# Side-chain changes in a minibinder against ribosomal protein bS20

The binder covers a long, helical surface of the small ribosomal subunit protein bS20. This surface is rich in arginine and lysine, with hydrophobic side chains scattered among the positive charges.

Target sequence: MANHKSSLKRIRQEEKRRLHNRYYAKTMRNTVKKLRATTDKAEAVAMYPGVQKMLDKLAKTNIIHKNKAANLKSKLAAYISKLA

Starting binder sequence: MSRRERRRILRRIMRLLFAAEDGFDRSEDKFIEVTAIFQELGIDYLAIRVRRITYRIDRISRRIDDIKDEVADLINAV

Structure prediction before any mutation:
């Protein structure tokens, strides 16, 4: 009885956390999409600090793994450096 | 195949992957809503079954996101 109620509570808490993480992961994907669609180098350079701050925050709050954040930052920086 | 044509094709693939990911995200929103309604009605066994669909969609979306990252690298390499 008590173990069953504890299992249900844990499942509900895990679902709430999953939906929370999904929301912020979706926001991250849209932000990265916008930067990747930006072909003007000056504009992309202006956008990058905000994207970097967002990725760092998501990693610090465990919404994404720190390796994911580091990889995205590196790939986006490389993208920006190749813009004309 | 020219570098310009290769880059154009890769960008087309990227647009299709974004569209597919958006489709899965919108479908997941509906399944999340269905799950909540089943929970409200106390029909927990169906809520659990539908919630499992949302877990599978999450995995598909992550796989699409990984492919998009690789396609971005290919575009940069052209």
């Amino acid at each position: 009885m008590a173990n069953h109620k504890s299992s249900l509570k844990r499942i509900r808490q895990e679902e709430k956390r999953r939906l929370h993480n999904r929301y912020y992961a979706k926001t991250m994907r849209n932000t990265v999409k916008k930067l990747r669609a930006t072909t003007d180098k000056a504009e992309a350079v202006a956008m990058y600090p905000g994207v970097q701050k967002m990725l760092d925050k998501l990693a610090k709050t465990n919404i994404i793994h720190k390796n994911k954040a580091a990889n995205l930052k590196s790939k986006l920086a490389a993208y920006i450096s190749k813009l004309a | 195949m020219s570098r310009r044509e290769r880059r154009r094709i890769l960008r087309r693939i990227m647009r299709l992957l974004f569209a597919a990911e958006d489709g899965f995200d919108r479908s997941e929103d509906k399944f999340i809503e269905v799950t909540a309604i089943f929970q409200e009605l106390g029909i927990d066994y169906l809520a659990i079954r539908v919630r499992r669909i949302t877990y599978r969609i999450d995995r598909i979306s992550r796989r699409i996101d990984d492919i998009k990252d690789e396609v971005a690298d290919l575009i940069n390499a052209v």

The 78-residue minibinder lays two helices against the target. Acidic side chains on the first face the target's Arg18, Arg22 and Arg29, while those on the second meet Arg18, Arg36, Lys68 and Lys75.

Each round makes one change to the running best, initially the starting binder, and compares the two. All structures and all shifts in binding are computed predictions, unconfirmed by experiment.

## Round 1: Asp58Tyr

Replacing Asp58 with tyrosine makes predicted affinity fall sharply. The aspartate, midway along the binder's second helix, forms a salt bridge with the target's Arg18. Tyrosine removes the charge and adds bulk, either of which could hurt, but the variant cannot be placed reliably on the target, so its contacts are unknown.

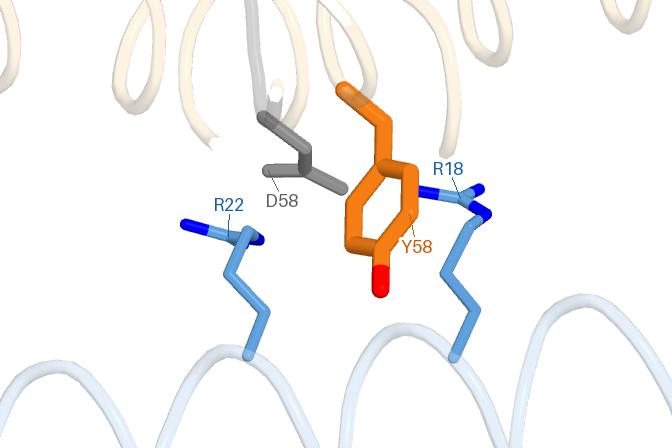
Asp58Tyr beside the target's Arg18 and Arg22, with the old side chain in gray, the new one in orange and target residues in blue. Only one of the repeated predictions is pictured each time, with dashes for its possible hydrogen bonds; the text goes by what most predictions agree on, which may be fewer bonds.

## Round 2: Gln39Trp

With Gln39Trp, predicted affinity rises sharply. The glutamine, on the first helix, has no lasting contact with the target, whereas tryptophan rests against the target's Arg12 and Glu15. Its broad ring probably covers the hydrocarbon stems of these charged side chains.

Nearby, the binder's Asp44 gains contacts with the target's Leu8 and Arg12, and binder Arg51 reaches target Ile11, although binder Tyr55 loses its hydrogen bond to Glu15. Trp39 is carried forward in the new running best.

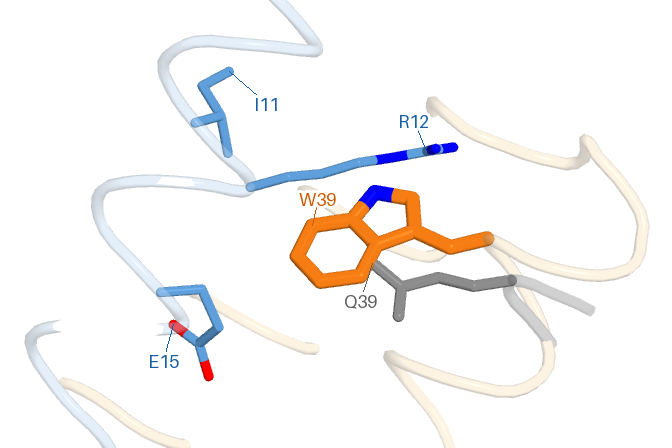
Gln39Trp with the target's Ile11, Arg12 and Glu15.

## Round 3: Asp73Gln

Predicted affinity falls steeply when Asp73 becomes glutamine. Near the end of the second helix, the aspartate lies against the target's Lys75 and forms a salt bridge with it. A neutral amide cannot supply that charge pairing. This is a plausible cause, though the variant's position on the target is too uncertain to check it.

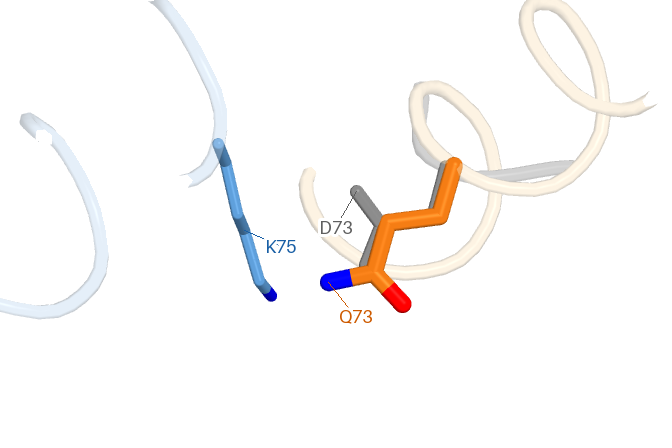
Asp73Gln near the target's Lys75, with the variant laid onto the earlier design's pose.

## Round 4: Asp29Glu

Asp29Glu brings a large fall in predicted affinity. The aspartate on the first helix pairs with the target's Arg22, and glutamate, one carbon longer, keeps that salt bridge while adding one to Lys26. The contacts do not explain the loss, a reminder that an extra salt bridge need not improve a design.

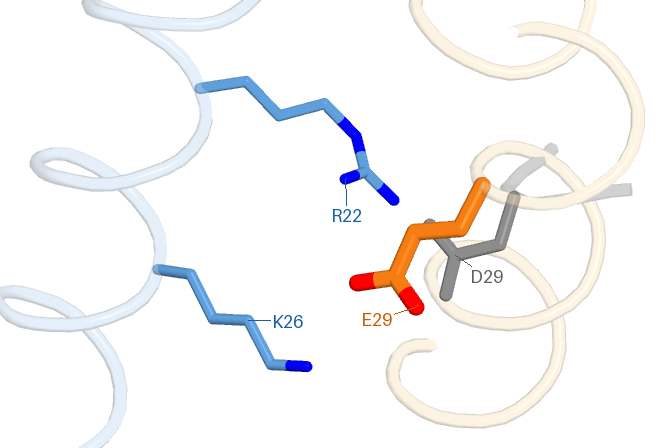
Asp29Glu beside the target's Arg22 and Lys26.

## Round 5: Asp58Tyr

Asp58Tyr is now made with Trp39 present, and predicted affinity falls. In this model the aspartate only grazes the target's Arg18 and Arg22, and tyrosine just brushes Arg18. Negative charge may be useful near these arginines even without a close pairing, and the ring gains little in exchange.

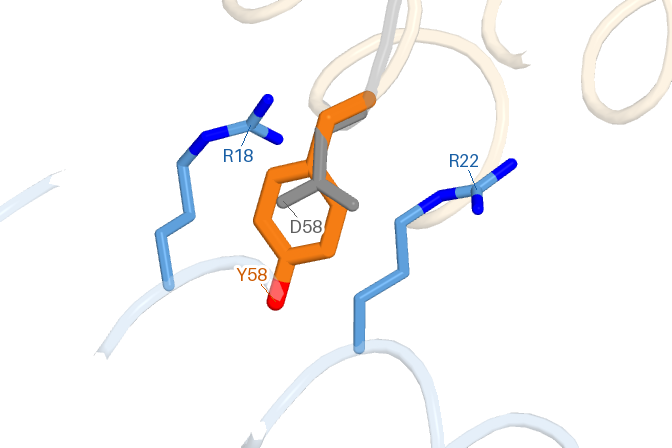
Asp58Tyr with Arg18 and Arg22 of the target.

## Round 6: Asp44Glu

Lengthening Asp44 to glutamate causes predicted affinity to fall sharply. From the start of the second helix, aspartate touches the target's Leu8 and forms a salt bridge with Arg12. Glutamate keeps only the Leu8 contact, and the binder's Trp39 trades target Glu15 for Leu8. The extra length appears to unsettle this end of the interface.

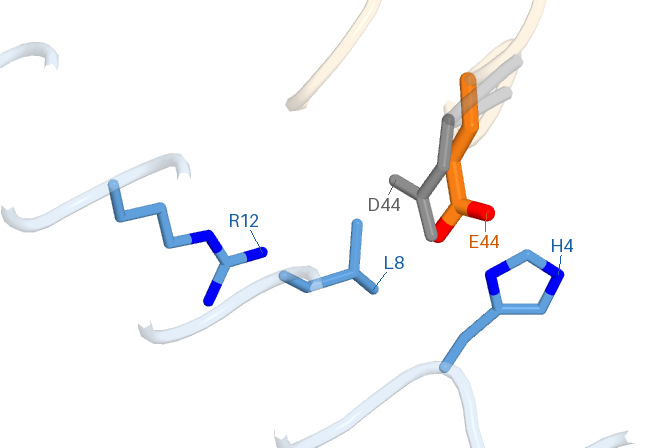
Asp44Glu among the target's His4, Leu8 and Arg12.

## Round 7: Ser61Ile

Predicted affinity rises with Ser61Ile. The serine, on the second helix, makes no consistent target contact, and isoleucine only skims the target's Arg29. Salt bridges appear elsewhere, from binder Asp25 to target Arg22 and from binder Glu70 to target Lys75.

The benefit may therefore be indirect, with the larger, hydrophobic side chain adjusting how the helices sit. Ile61 joins Trp39 in the running best.

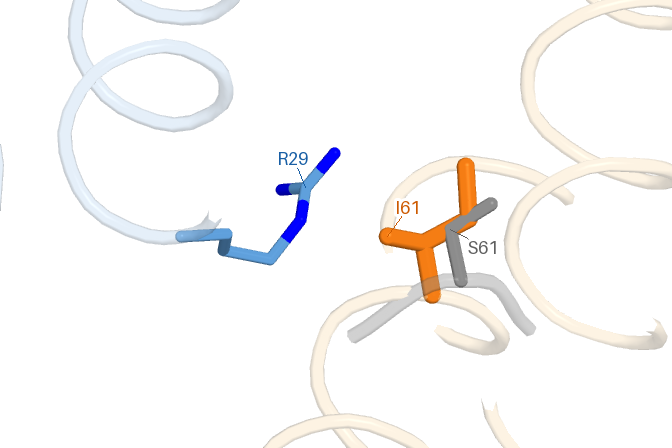
Ser61Ile near the target's Arg29.

## Round 8: Arg51Ile

When isoleucine replaces Arg51, predicted affinity falls. This second-helix arginine lies against the target's Ile11 and Glu15 and forms a salt bridge with the latter, despite being close to the positive Arg18. Isoleucine retains only the packing against Glu15. The lost reach and charge pairing seem to outweigh any relief from repulsion.

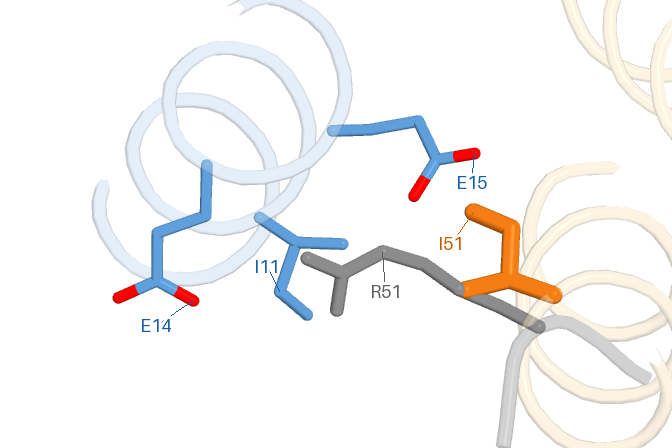
Arg51Ile with the target's Ile11, Glu14 and Glu15.

## Round 9: Trp39Tyr

Trp39Tyr leads to a fall in predicted affinity. Where tryptophan covers the target's Arg12 and Glu15, tyrosine meets Ile11 instead, and the binder's Asp44 loses touch with target Leu8. Being aromatic is apparently not enough here, and the larger double ring may be needed to span the patch.

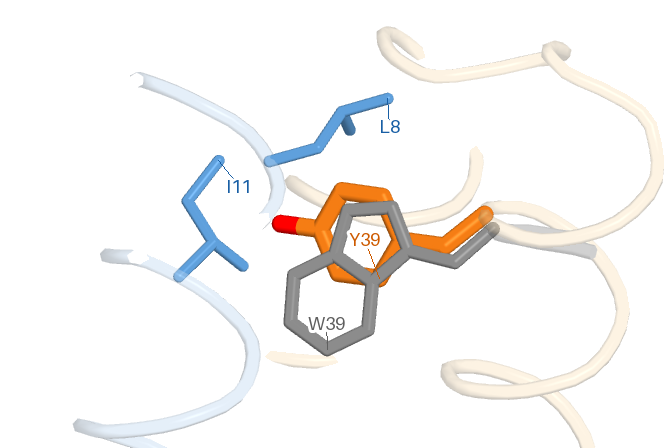
Trp39Tyr near the target's Leu8 and Ile11, with the old binder laid onto the new pose.

## Round 10: Glu70Ile

Predicted affinity falls on changing Glu70 to isoleucine. The glutamate reaches from the second helix to form a salt bridge with the target's Lys75, while isoleucine finds no stable partner on the target. No other contacts change, which points to the missing charge pair as the cause.

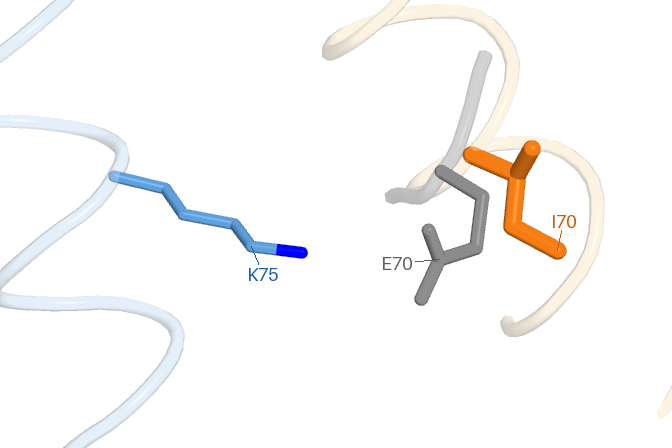
Glu70Ile beside the target's Lys75.

## Round 11: Arg51Trp

A steep fall in predicted affinity follows Arg51Trp. Tryptophan leans on the target's Glu15 and Arg18 but gives up arginine's contact with Ile11 and its salt bridge to Glu15. The binder's Trp39 also loses its contact with Glu15. Both replacements at position 51 thus remove the same salt bridge, and the bulky ring may additionally disturb its neighbours.

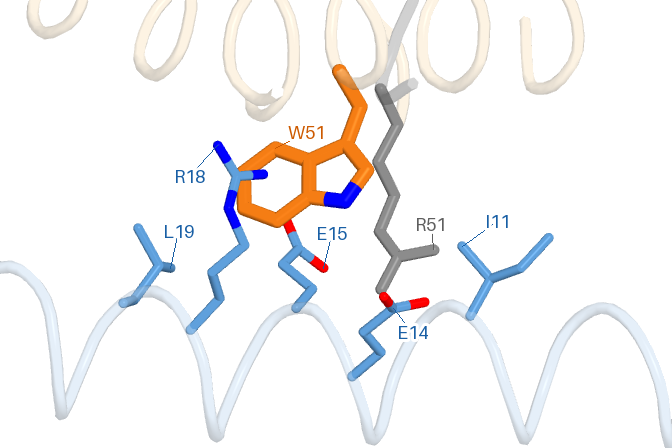
Arg51Trp among the target's Ile11, Glu14, Glu15, Arg18 and Leu19.

## Round 12: Asp25Gly

With glycine in place of Asp25, predicted affinity falls. This first-helix aspartate forms salt bridges with the target's Arg22 and Arg29 and touches Lys26. Glycine preserves only the backbone hydrogen bond to Arg22. Losing the side-chain contacts probably accounts for the result, and glycine's flexibility may also weaken the helix.

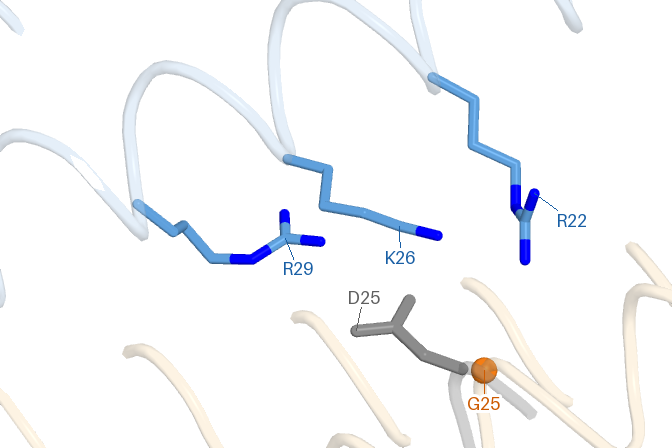
Asp25Gly with the target's Arg22, Lys26 and Arg29.

## Round 13: Trp39Gln

Returning Trp39 to glutamine makes predicted affinity fall sharply. The packing against the target's Arg12 and Glu15 disappears, as do contacts from binder Asp44 to target Leu8 and from binder Arg51 to target Ile11. This mirrors round 2 and suggests that tryptophan still anchors the region when Ile61 is present.

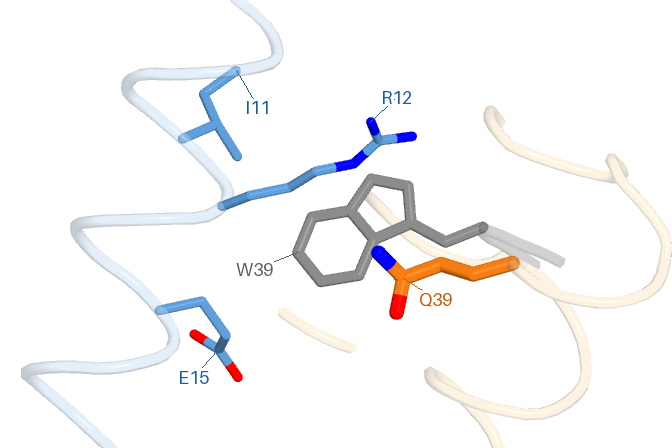
Trp39Gln beside the target's Ile11, Arg12 and Glu15.

## Round 14: Asn76Phe

Predicted affinity falls a long way with Asn76Phe. At the end of the second helix, both side chains rest on the target's Tyr79, and a backbone hydrogen bond to Lys82 persists. Phenylalanine also reaches target Arg36, but the binder's Asp66 and Glu70 lose their salt bridges to Lys68 and Lys75, respectively. Accommodating the ring may pull the helix away from those target lysines.

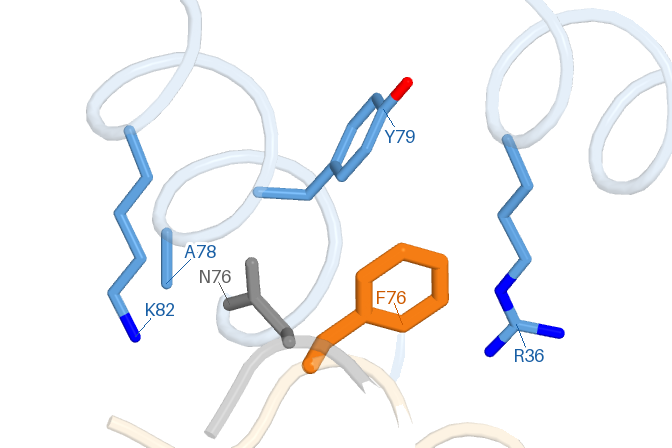
Asn76Phe among the target's Arg36, Ala78, Tyr79 and Lys82.

## Round 15: Glu21Gln

Glu21Gln produces a large fall in predicted affinity. On the first helix, glutamine still lies against the target's Arg29 but lacks glutamate's salt bridge to it. The binder's Asp65, Asp66 and Glu70 lose contacts too. Because glutamate and glutamine are nearly the same shape, charge is likely to be what matters here.

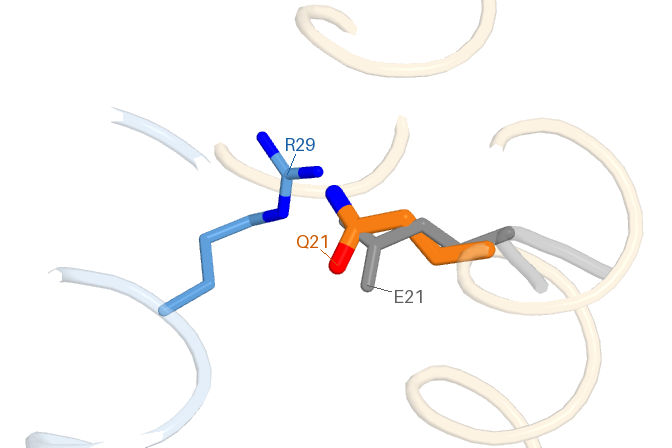
Glu21Gln next to the target's Arg29.

## Round 16: Phe18Asp

Predicted affinity is about the same after Phe18Asp. Either residue touches the target's Lys33 from the first helix, so the ring seems dispensable. Aspartate forms no salt bridge with that lysine, and a few contacts lapse elsewhere with little net effect. The running best keeps Phe18.

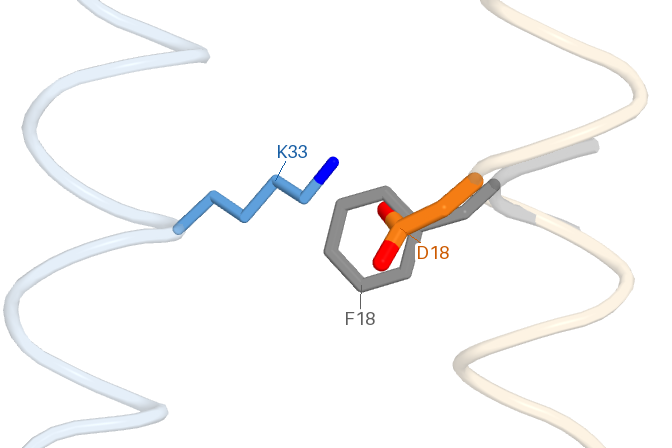
Phe18Asp beside the target's Lys33.

## Round 17: Ile48Leu

Swapping Ile48 for leucine leaves predicted affinity essentially unchanged. Both side chains meet the target's Ile11 from the second helix, and the other contacts stay put. This hydrophobic contact appears to tolerate either branching pattern. Ile48 is retained.

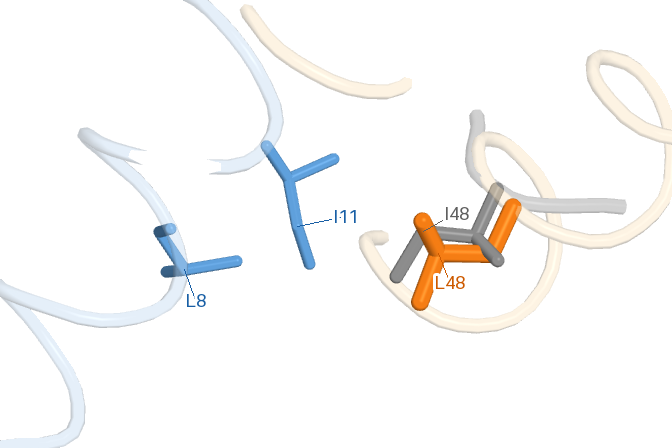
Ile48Leu with the target's Leu8 and Ile11.

## Round 18: Ala72Gln

With Ala72Gln, predicted affinity holds roughly level. The alanine, on the second helix, already touches the target's Arg36, and glutamine adds a hydrogen bond to it. However, the binder's Lys68 now sits near that same positive arginine, and binder Glu70 loses its salt bridge to target Lys75. Gains and losses may cancel, and Ala72 stays.

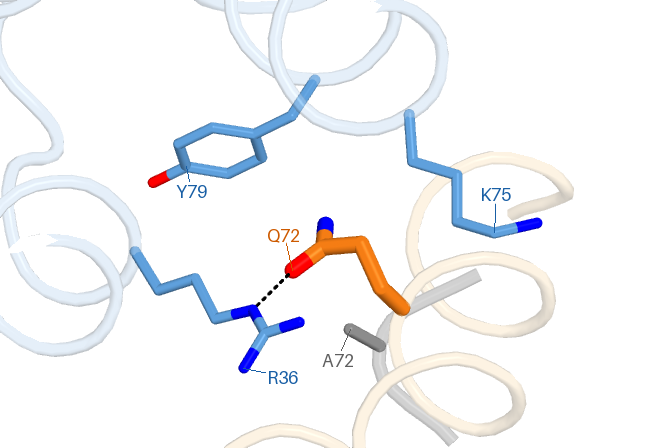
Ala72Gln near the target's Arg36, Lys75 and Tyr79.

## Round 19: Ile32Met

Changing Ile32 to methionine makes predicted affinity fall. Both residues sit against the target's Leu19 and Arg22 from the first helix, so the local contacts offer no clear reason. The cost may lie elsewhere: binder Trp39 exchanges target Arg12 for Ile11, and binder Glu70 no longer pairs with target Lys75.

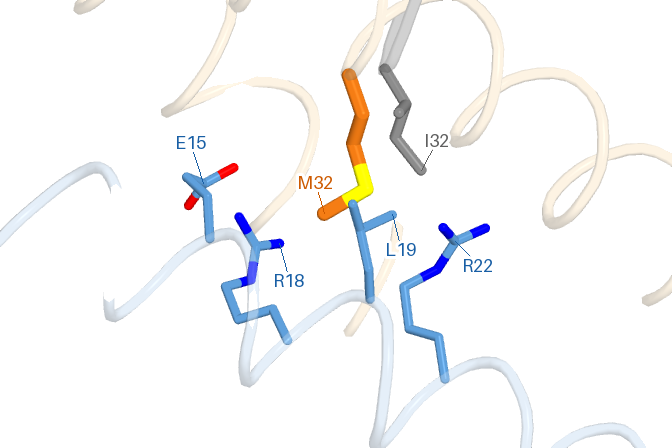
Ile32Met among the target's Glu15, Arg18, Leu19 and Arg22.

## The resulting design

The best design overall carries Gln39Trp and Ser61Ile, and its predicted affinity is far above that of the starting binder. Its interface is modelled with confidence.

Final binder sequence: MSRRERRRILRRIMRLLFAAEDGFDRSEDKFIEVTAIFWELGIDYLAIRVRRITYRIDRIIRRIDDIKDEVADLINAV

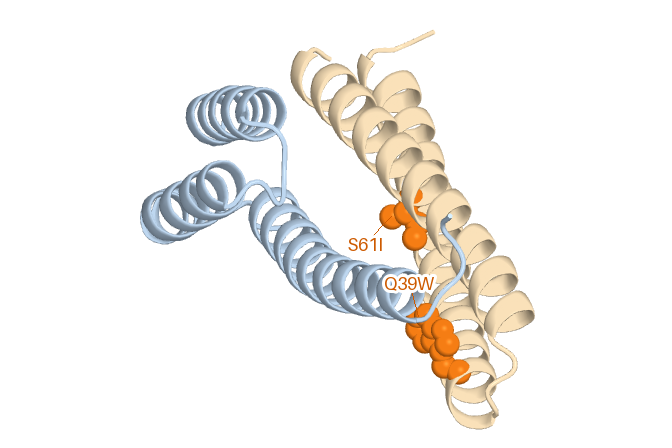
The whole final complex, with the target in pale blue, the binder in pale orange and the changed side chains, Trp39 and Ile61, as orange spheres.

## What bS20 wants from a binder

The predictions favor acidic side chains along the target's basic surface. On the binder's first helix, Glu21, Asp25 and Asp29 engage the cluster formed by the target's Arg22, Lys26 and Arg29. On the second, Asp58 faces target Arg18, while Glu70 and Asp73 share target Lys75. The binder's Glu28, Asp65, Asp66 and Asp69 also form modelled salt bridges, though no change tests them. Positive charge has a place at binder position 51, where arginine pairs with target Glu15 and outperforms both isoleucine and tryptophan.

Hydrophobic side chains are favored at particular binder positions. Tryptophan at 39, lying across the target's Arg12 and Glu15, gives the largest predicted gain, and tyrosine does not match it. Isoleucine is preferred to serine at 61 and to methionine at 32. Positions 18, 48 and 72 each tolerate the one alternative tried.

The predictions argue against neutralizing the paired acids, lengthening Asp29 or Asp44 to glutamate, or introducing the aromatic rings tried at 51, 58 and 76. They favor adding packing where the binder has little contact with the target, while preserving both the charge and the length of the side chains that already form salt bridges.